# Designing a minibinder against a DUF6314 protein

The target is a DUF6314 domain-containing protein from Rhodobacterales.

Target sequence: MAATPVNLDLWSFEGRWQLTRVVENAVGPNMTLSGTATFSRHEDGLMLVEEGTLEVAGQPPMQGSQRYIWRPDGDQIATFFADGRDFFRFRPDGEIAAAHWCSPDQYDVVMDFTHWPEWRATWTVKGPRKDYVMRSHYRRA

Starting binder: MEKLILVIDPGMVITYDRDGDPDDRVTLYVDRDEDGDVVITDEDGEELERIPAEDASPFMFVEVEVR

The predicted pose of the binder on its target:
Amino acid sequence: MAATPVNLDLWSFEGRWQLTRVVENAVGPNMTLSGTATFSRHEDGLMLVEEGTLEVAGQPPMQGSQRYIWRPDGDQIATFFADGRDFFRFRPDGEIAAAHWCSPDQYDVVMDFTHWPEWRATWTVKGPRKDYVMRSHYRRA
Amino acid sequence: MEKLILVIDPGMVITYDRDGDPDDRVTLYVDRDEDGDVVITDEDGEELERIPAEDASPFMFVEVEVR
């Protein structure tokens, strides 16, 4: 059954995911994360908690966690940082592109839902002192 | 003193074993204050680093000195 190319919405994300993330940095260190992403009911949407082992060469392994809020917005999903500030919006359908401008830096994301329940997000970040790609891969836990 | 390079967003909590010692664990907190600055603090509440609001962005790489 190929349910993932059709009819995904915010609630399709609810639950626990295995998360791997790789940051390829042109002007600083690379980083990897291995852990989990958990979407749980929170107010009118979902709270996303990403947590796991962070590795940067030359440093001890670190454990990190971070939170985002995802809310329904018509046929889109609106995302927010933990403190409520806007992040980006997207429709969870096929392969999509979205952007976030945070002067002087440009944040572009490509998200791919075509292999649901596996999905990916690739951020490209460019600015005067930033030049990196962050690739995240989610699989059901 | 340790210098760490972190990828941070407000709301993150980071822990690690100082010098690889599982009995000497460090916790760092990343928060945004009322002015929009991103502030990194330790377990004792000591401010270790502050990124002004106009420089704060998603997925920041920040060098932090930890004692």

Every structure and effect on binding here is a prediction model's best guess, and none has been measured.

## The binder's 57–59 loop and nearby strands

The first design changes S57T, in a binder loop. Put simply, it is predicted to stick to the target just as well as the starting binder, which serves as the reference until something beats it. Serine rests against target Y107 and hydrogen bonds to both Y107 and K130. Threonine keeps the hydroxyl and those bonds, adds a bond to target D105, and shifts its packing to C102 and D105. The extra contacts bring no evident advantage, so the change is not kept.

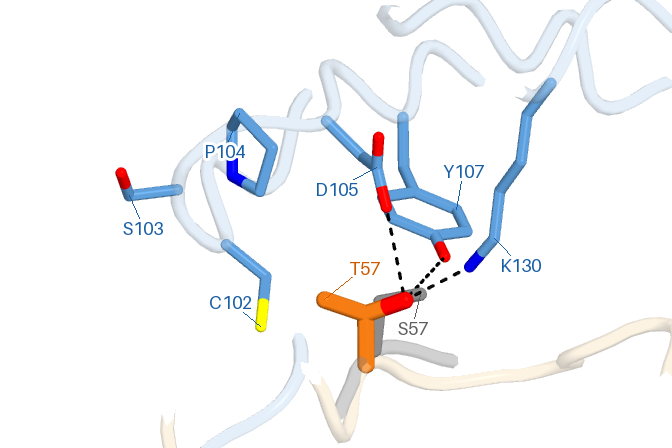
S57T, with the old side chain in gray, the new one in orange, and target residues including C102, D105, Y107 and K130 in blue. The close-ups each come from a single predicted structure, whose polar contacts are dashed; a bond that most other predictions lack is treated as absent in the text.

Next is F61M, on binder strand 6. Scoring it suggests essentially unchanged binding. The phenylalanine ring lies against target V23, P29 and Y132, a mostly nonpolar patch, whereas the slimmer, more flexible methionine settles against target N25. You might expect a cost for giving up that ring packing, so the result implies that the interface does not depend heavily on it.

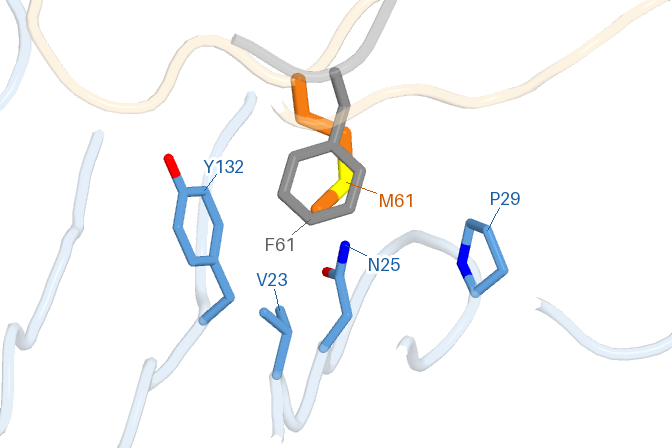
F61M beside target V23, N25, P29 and Y132.

The binder bearing T15E/F61H is predicted to perform like the reference. Position 15, on binder strand 2, hydrogen bonds to target Q63 backbone to backbone, which glutamate can do as readily as threonine. Histidine at binder position 61 still touches target Y132 and adds a hydrogen bond to N25, but no longer packs against V23 or P29. This more polar pair is tolerated, though neither change is carried forward.

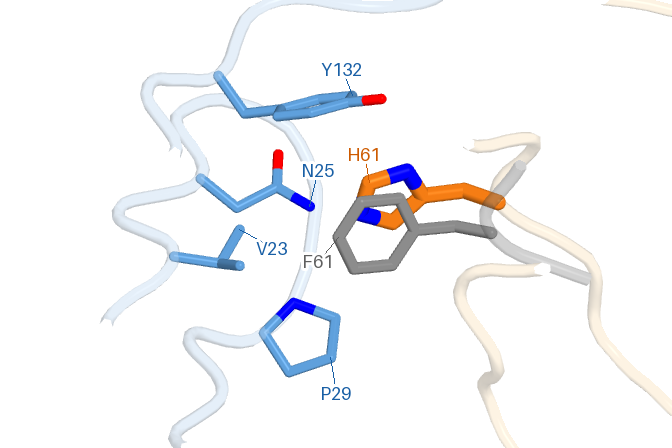
F61H with target V23, N25, P29 and Y132.

Back in the loop, F59L is expected to leave the binder sticking about as tightly as before. Phenylalanine sits among target F87, Y107, Y132 and M134, an aromatic and sulfur-containing cluster that is a natural home for a ring. Leucine retains only the packing against M134, along with the backbone hydrogen bond to Y132. Apparently a smaller hydrophobic side chain is enough here.

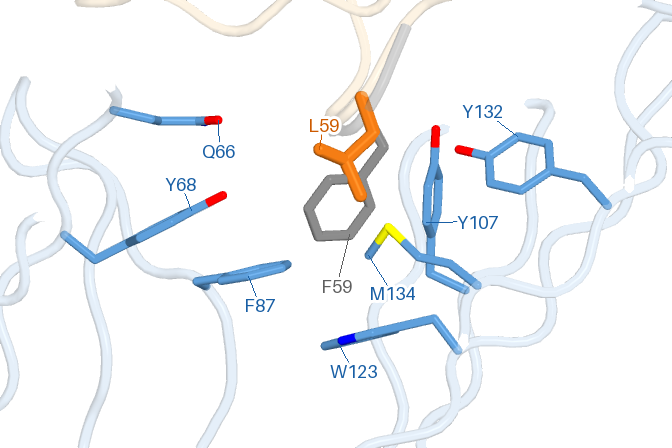
F59L among target residues including F87, Y107, Y132 and M134.

Scoring F59V, which shrinks that side chain further, also suggests unchanged binding. Of the phenylalanine's packing partners, valine keeps only target Y132, while its backbone bonds to both Y132 and K130. Elsewhere, binder L4 meets target M62, binder D55 forms a salt bridge with target R129, and binder S57 bonds to target D105. These additions may offset the lost packing, so it would be premature to call the ring idle.

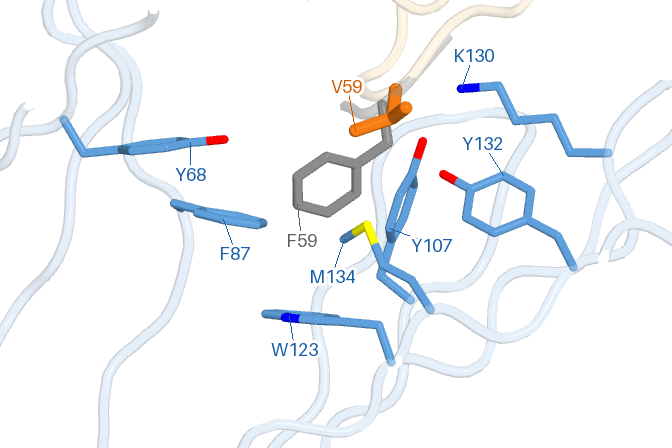
F59V with target residues including F87, Y107, K130, Y132 and M134.

The design with Y16F/P58T matches the reference in the predictions. Removing the hydroxyl from binder Y16, on strand 2, leaves its ring against target M62. In the loop, threonine keeps proline's contacts with target F81 and Y107, including the backbone bond to Y107, but loses C102. Binder S57 again reaches target D105. The loop seems able to dock without proline's rigidity, at least in this combination.

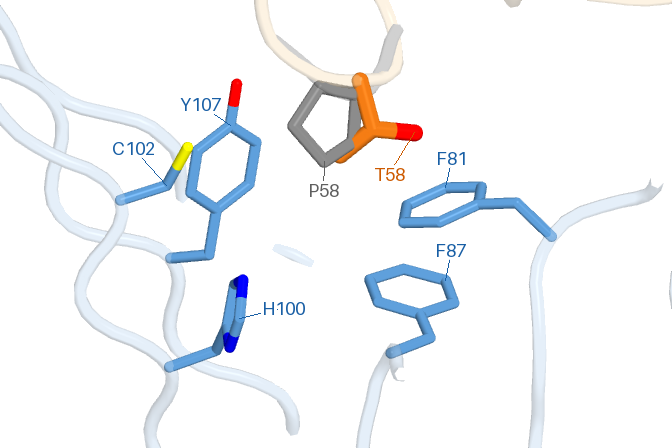
P58T near target F81, F87, H100, C102 and Y107.

In short, I5T/F59L makes no real difference to predicted binding. On binder strand 1, threonine is branched like isoleucine and preserves both the packing against target P29 and the backbone bond to Q59. Binder L59 touches target Y132 and M134 and keeps its backbone bond to Y132, while giving up F87 and Y107. That backbone bond has survived every change at position 59, which may help explain the tolerance. The starting binder remains the reference.

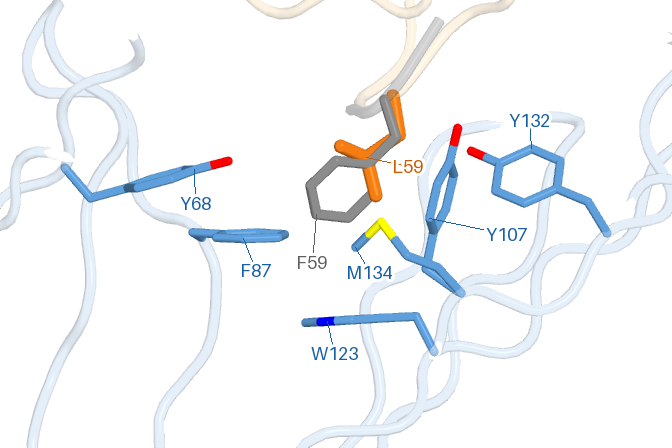
F59L from the I5T/F59L design, with target residues including F87, Y107, Y132 and M134.

## The strands along target M62 to Q66

Scoring V13T/T15S suggests better binding, and this design becomes the reference. Both positions lie on binder strand 2, which pairs with a target strand as in a β-sheet: position 13 bonds to the backbone of target S65, and position 15 to that of Q63. Those bonds persist. What is new is a backbone bond from binder M12 to target Q66, and a hydrogen bond from binder R25 to target Q63. Small polar side chains may let this region settle more comfortably, but neither change is tried alone, so the credit belongs to the pair.

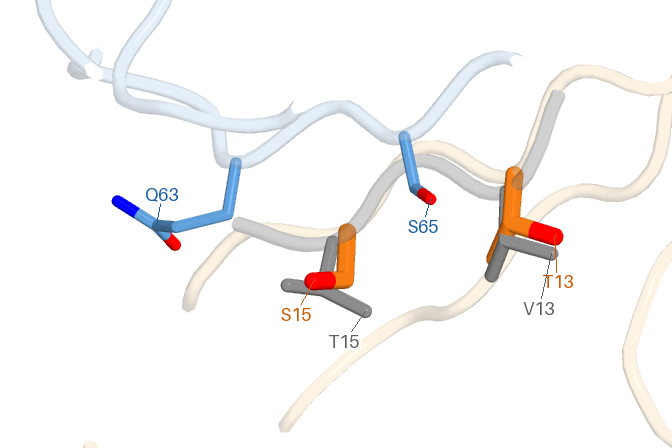
V13T/T15S opposite target Q63 and S65.

Built on that reference, the binder bearing L6V is predicted to do about equally well. Valine is a carbon shorter than leucine, yet it still reaches target M62 from binder strand 1. In the loop, binder S57 gains a bond to target D105 and binder F59 loses touch with target W123. The preserved hydrophobic contact at position 6 is a plausible reason for the even result, and leucine stays.

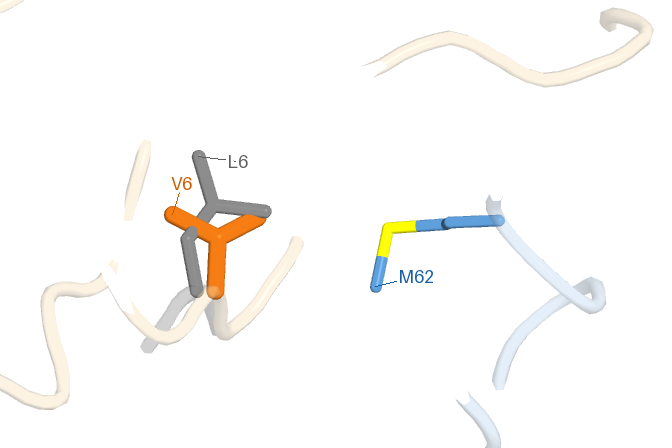
L6V against target M62.

Put simply, R25K, on binder strand 3, leaves the modelled grip on the target as it was. Arginine hydrogen bonds to target Q63, whereas lysine keeps the positive charge but finds no lasting partner on the target. This bond appeared with V13T/T15S, and it would be tempting to credit it for that improvement. Losing it at no apparent cost argues against that reading.

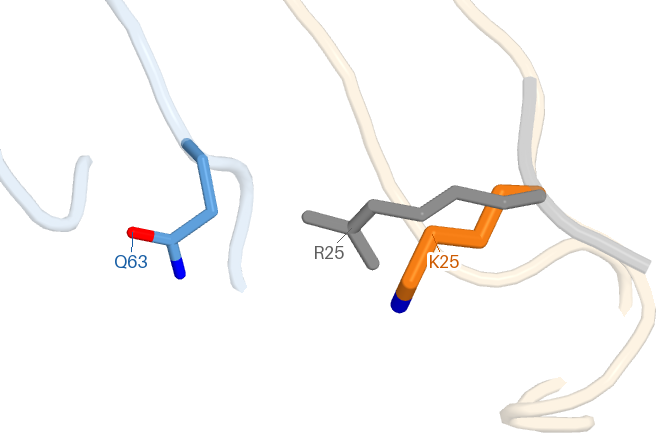
R25K near target Q63.

Scoring K3R/L6I, both on binder strand 1, points to unchanged binding. Lysine only grazes target Q59, and arginine makes no consistent contact, so little seems to be at stake there. Isoleucine takes over leucine's place against target M62, as you would expect from a side chain of the same size and similar greasiness.

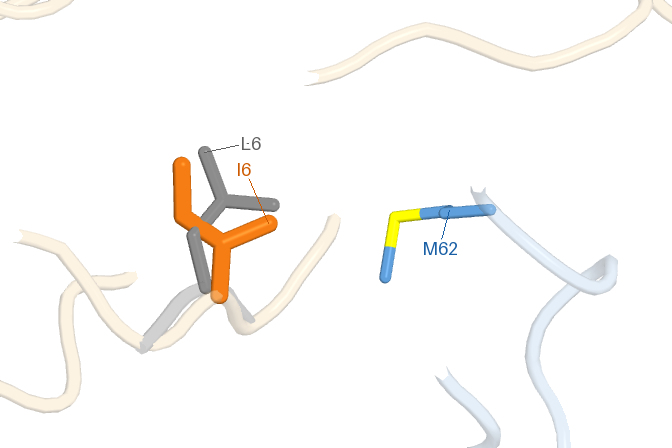
L6I from the K3R/L6I design, beside target M62.

The binder carrying I14L/P58F comes out level with the reference in the predictions. On strand 2, leucine moves the packing from target M62 to L54. In the loop, phenylalanine keeps proline's contacts with target F81, C102 and Y107 and extends to H100, so there appears to be room for a large ring. Binder Y16 picks up target P60 and binder S57 bonds to target D105, while binder M12 loses its backbone bond to target Q66. Neither change is kept.

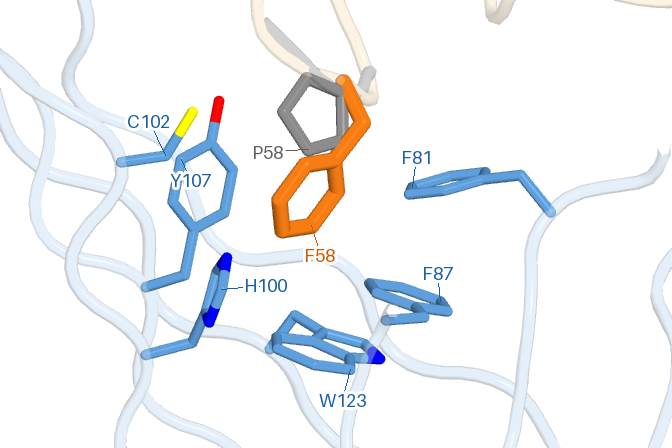
P58F among target residues including F81, H100, C102 and Y107.

On its own, I14L is likewise expected to leave the binder holding on just as before. The side chain again trades target M62 for L54, one hydrophobic partner for another. Since this change is neutral alone, it probably was not masking a substantial benefit from P58F in the previous design.

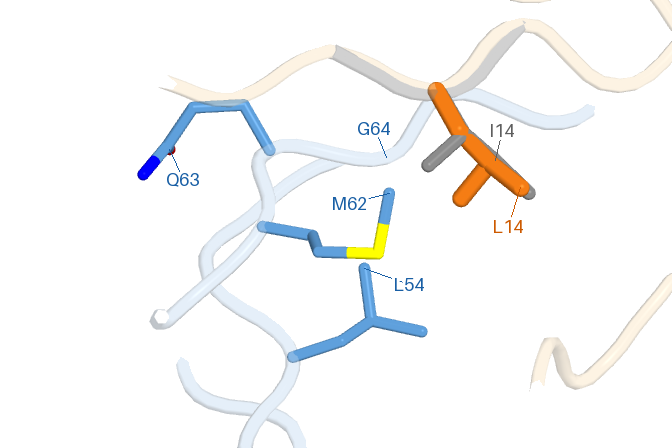
I14L with target L54, M62, Q63 and G64.

Scoring L6I alone suggests no shift in binding either. Isoleucine maintains the contact with target M62. Binder P10 and M12 lose their backbone bonds to target Q66, and binder S57 gains a bond to target D105. With leucine, valine and isoleucine all faring alike, binder position 6 seems indifferent to the exact shape of its aliphatic side chain. The reference still carries only V13T/T15S.

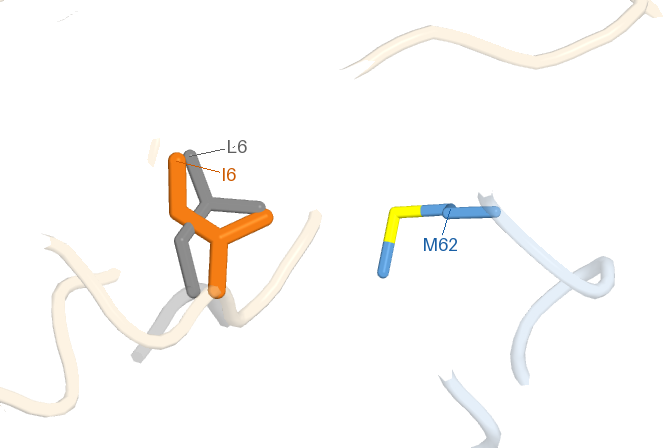
L6I as a single change, beside target M62.

The binder bearing M12L is predicted to outperform the reference by a wide margin, and replaces it. On strand 2, methionine lies against target Q66 and also bonds to it through the backbone. Leucine keeps the packing without that bond, and binder Y16 gains contact with target P60. These contacts do not explain the size of the gain, since the same loss and addition accompanied I14L/P58F to no effect. One possibility is that leucine, with fewer rotatable bonds than methionine, steadies this end of the strand.

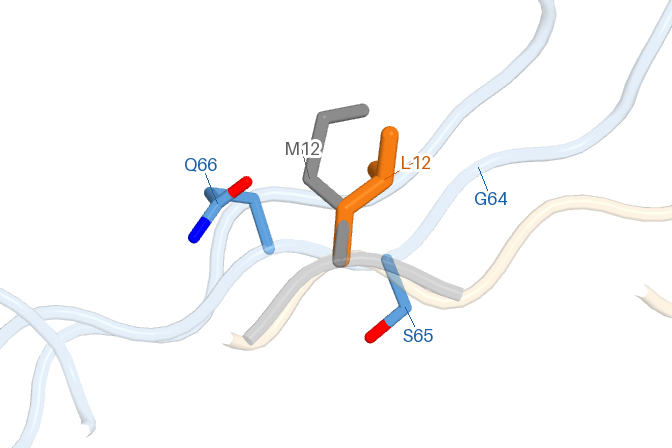
M12L alongside target G64, S65 and Q66.

## Around target M31 and the loop contacts

Put simply, V7L is predicted to make the binder stick more tightly, so it joins M12L/V13T/T15S in the reference. Both valine and leucine at this strand 1 position rest against target M31. Leucine reaches farther from the backbone and may fit more snugly against the nonpolar methionine side chain. That is an inference, because the contact partner is the same before and after.

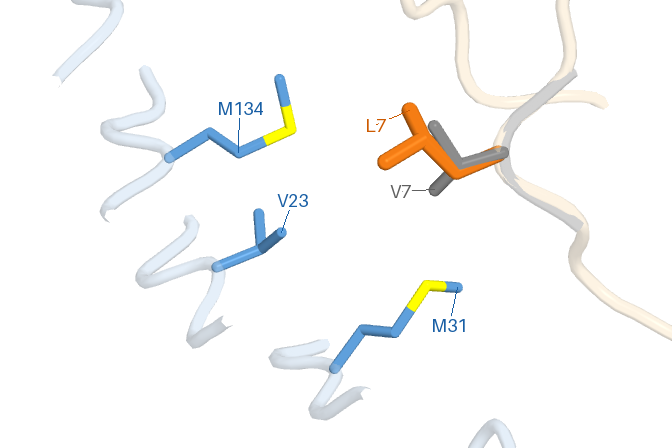
V7L near target V23, M31 and M134.

Scoring S57T on this new reference suggests unchanged binding. Threonine again packs against target C102 and D105 and bonds to D105 and K130, this time giving up serine's bond to Y107. Binder D9 exchanges its bond to target Y68 for a backbone bond to Q66 and a salt bridge with R85, and the backbone of binder P58 reaches target K130. Meanwhile binder P10 loses its bond to target Q66, and binder I14 parts from target L54. The reshuffling appears to balance out, and serine stays.

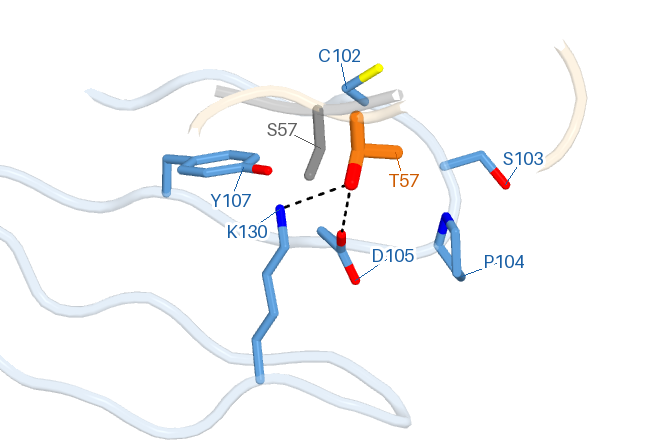
S57T with target residues including C102, D105, Y107 and K130.

The binder bearing R32Y, on strand 3, is predicted to fall far short of the reference, and the change is dropped. Arginine forms a salt bridge with target D83, despite sitting near the positive charge of target R85. Tyrosine still packs against both and even hydrogen bonds to R85, but it cannot pair charges with D83.

The binder also loses contacts at D9, P10 and I14, with target Y68, Q66 and L54 respectively. However, those same losses came with S57T just above at no apparent cost, albeit alongside a new salt bridge from binder D9 that is absent here. The likeliest cause is therefore the missing bridge to target D83, although a single substitution cannot separate loss of charge from an awkward fit of the ring.

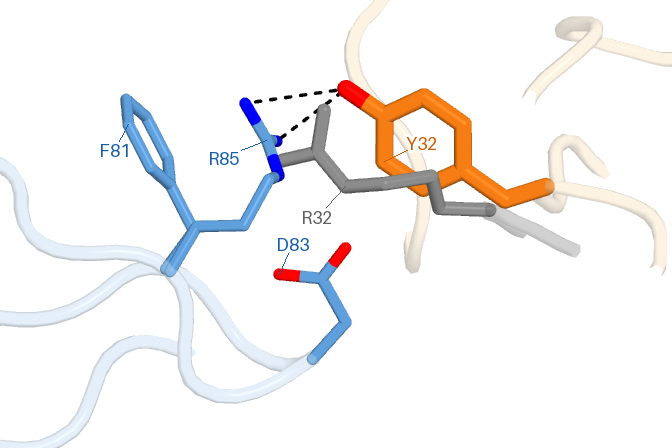
R32Y beside target F81, D83 and R85.

Combining I5T/S57T leaves the binder sticking as before, according to the prediction, and neither change is kept. Binder T5 preserves isoleucine's contacts with target P29 and Q59, while binder T57 leaves target Y107 for C102 and D105 and keeps the bond to K130. Binder L4 gains contact with target P60, and binder D9, P10 and I14 rearrange as they did with S57T alone on this reference. This supports the idea that those contacts can shift harmlessly while R32 is in place.

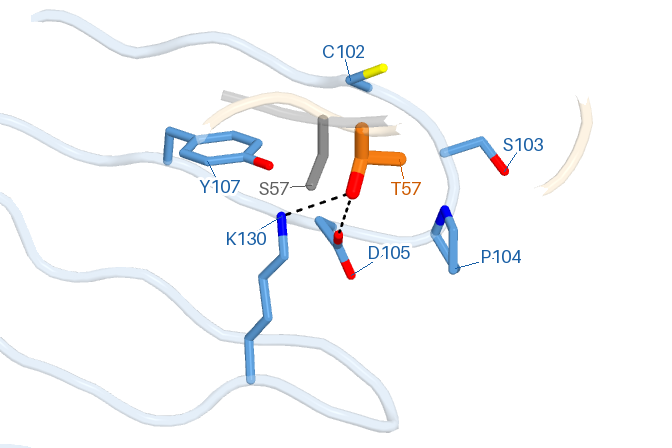
S57T from the I5T/S57T design, with target residues including C102, D105, Y107 and K130.

## The interface as a whole

The best design carries V7L/M12L/V13T/T15S. It is predicted to bind far better than the starting binder, and its interface is modelled with confidence.

Final binder: MEKLILLIDPGLTISYDRDGDPDDRVTLYVDRDEDGDVVITDEDGEELERIPAEDASPFMFVEVEVR

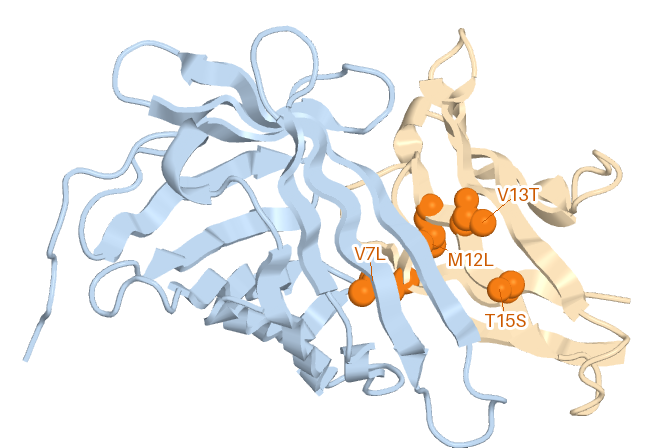
The whole complex, with the target in pale blue, the binder in pale orange, and the side chains of V7L/M12L/V13T/T15S as orange spheres.

The predictions favor a binder whose strand 2 pairs with the target backbone at Q63 and S65. Threonine at binder position 13 together with serine at 15 suits that pairing, and leucine at 12, against target Q66, is strongly preferred to methionine. Hydrophobic side chains surround the pairing. Binder position 7 does better with leucine than valine against target M31, position 6 takes any of the aliphatic residues tried against target M62, position 14 takes isoleucine or leucine, and position 16 either aromatic ring tried.

The binder's 57–59 loop covers the area around target Y107 and Y132 and is forgiving. It accepts serine or threonine at 57, quite different shapes at 58, and large or small hydrophobic residues at 59, with the backbone bonds to those target tyrosines retained throughout. Binder positions 5, 25 and 61 also tolerate the changes tried. Adding contacts in the loop brings no predicted benefit, so avoid judging a change by contacts alone.

Above all, the predictions favor keeping arginine at binder position 32, opposite target D83. Avoid trading it for a neutral aromatic residue like tyrosine, the one change here that is predicted to weaken binding, and to do so severely.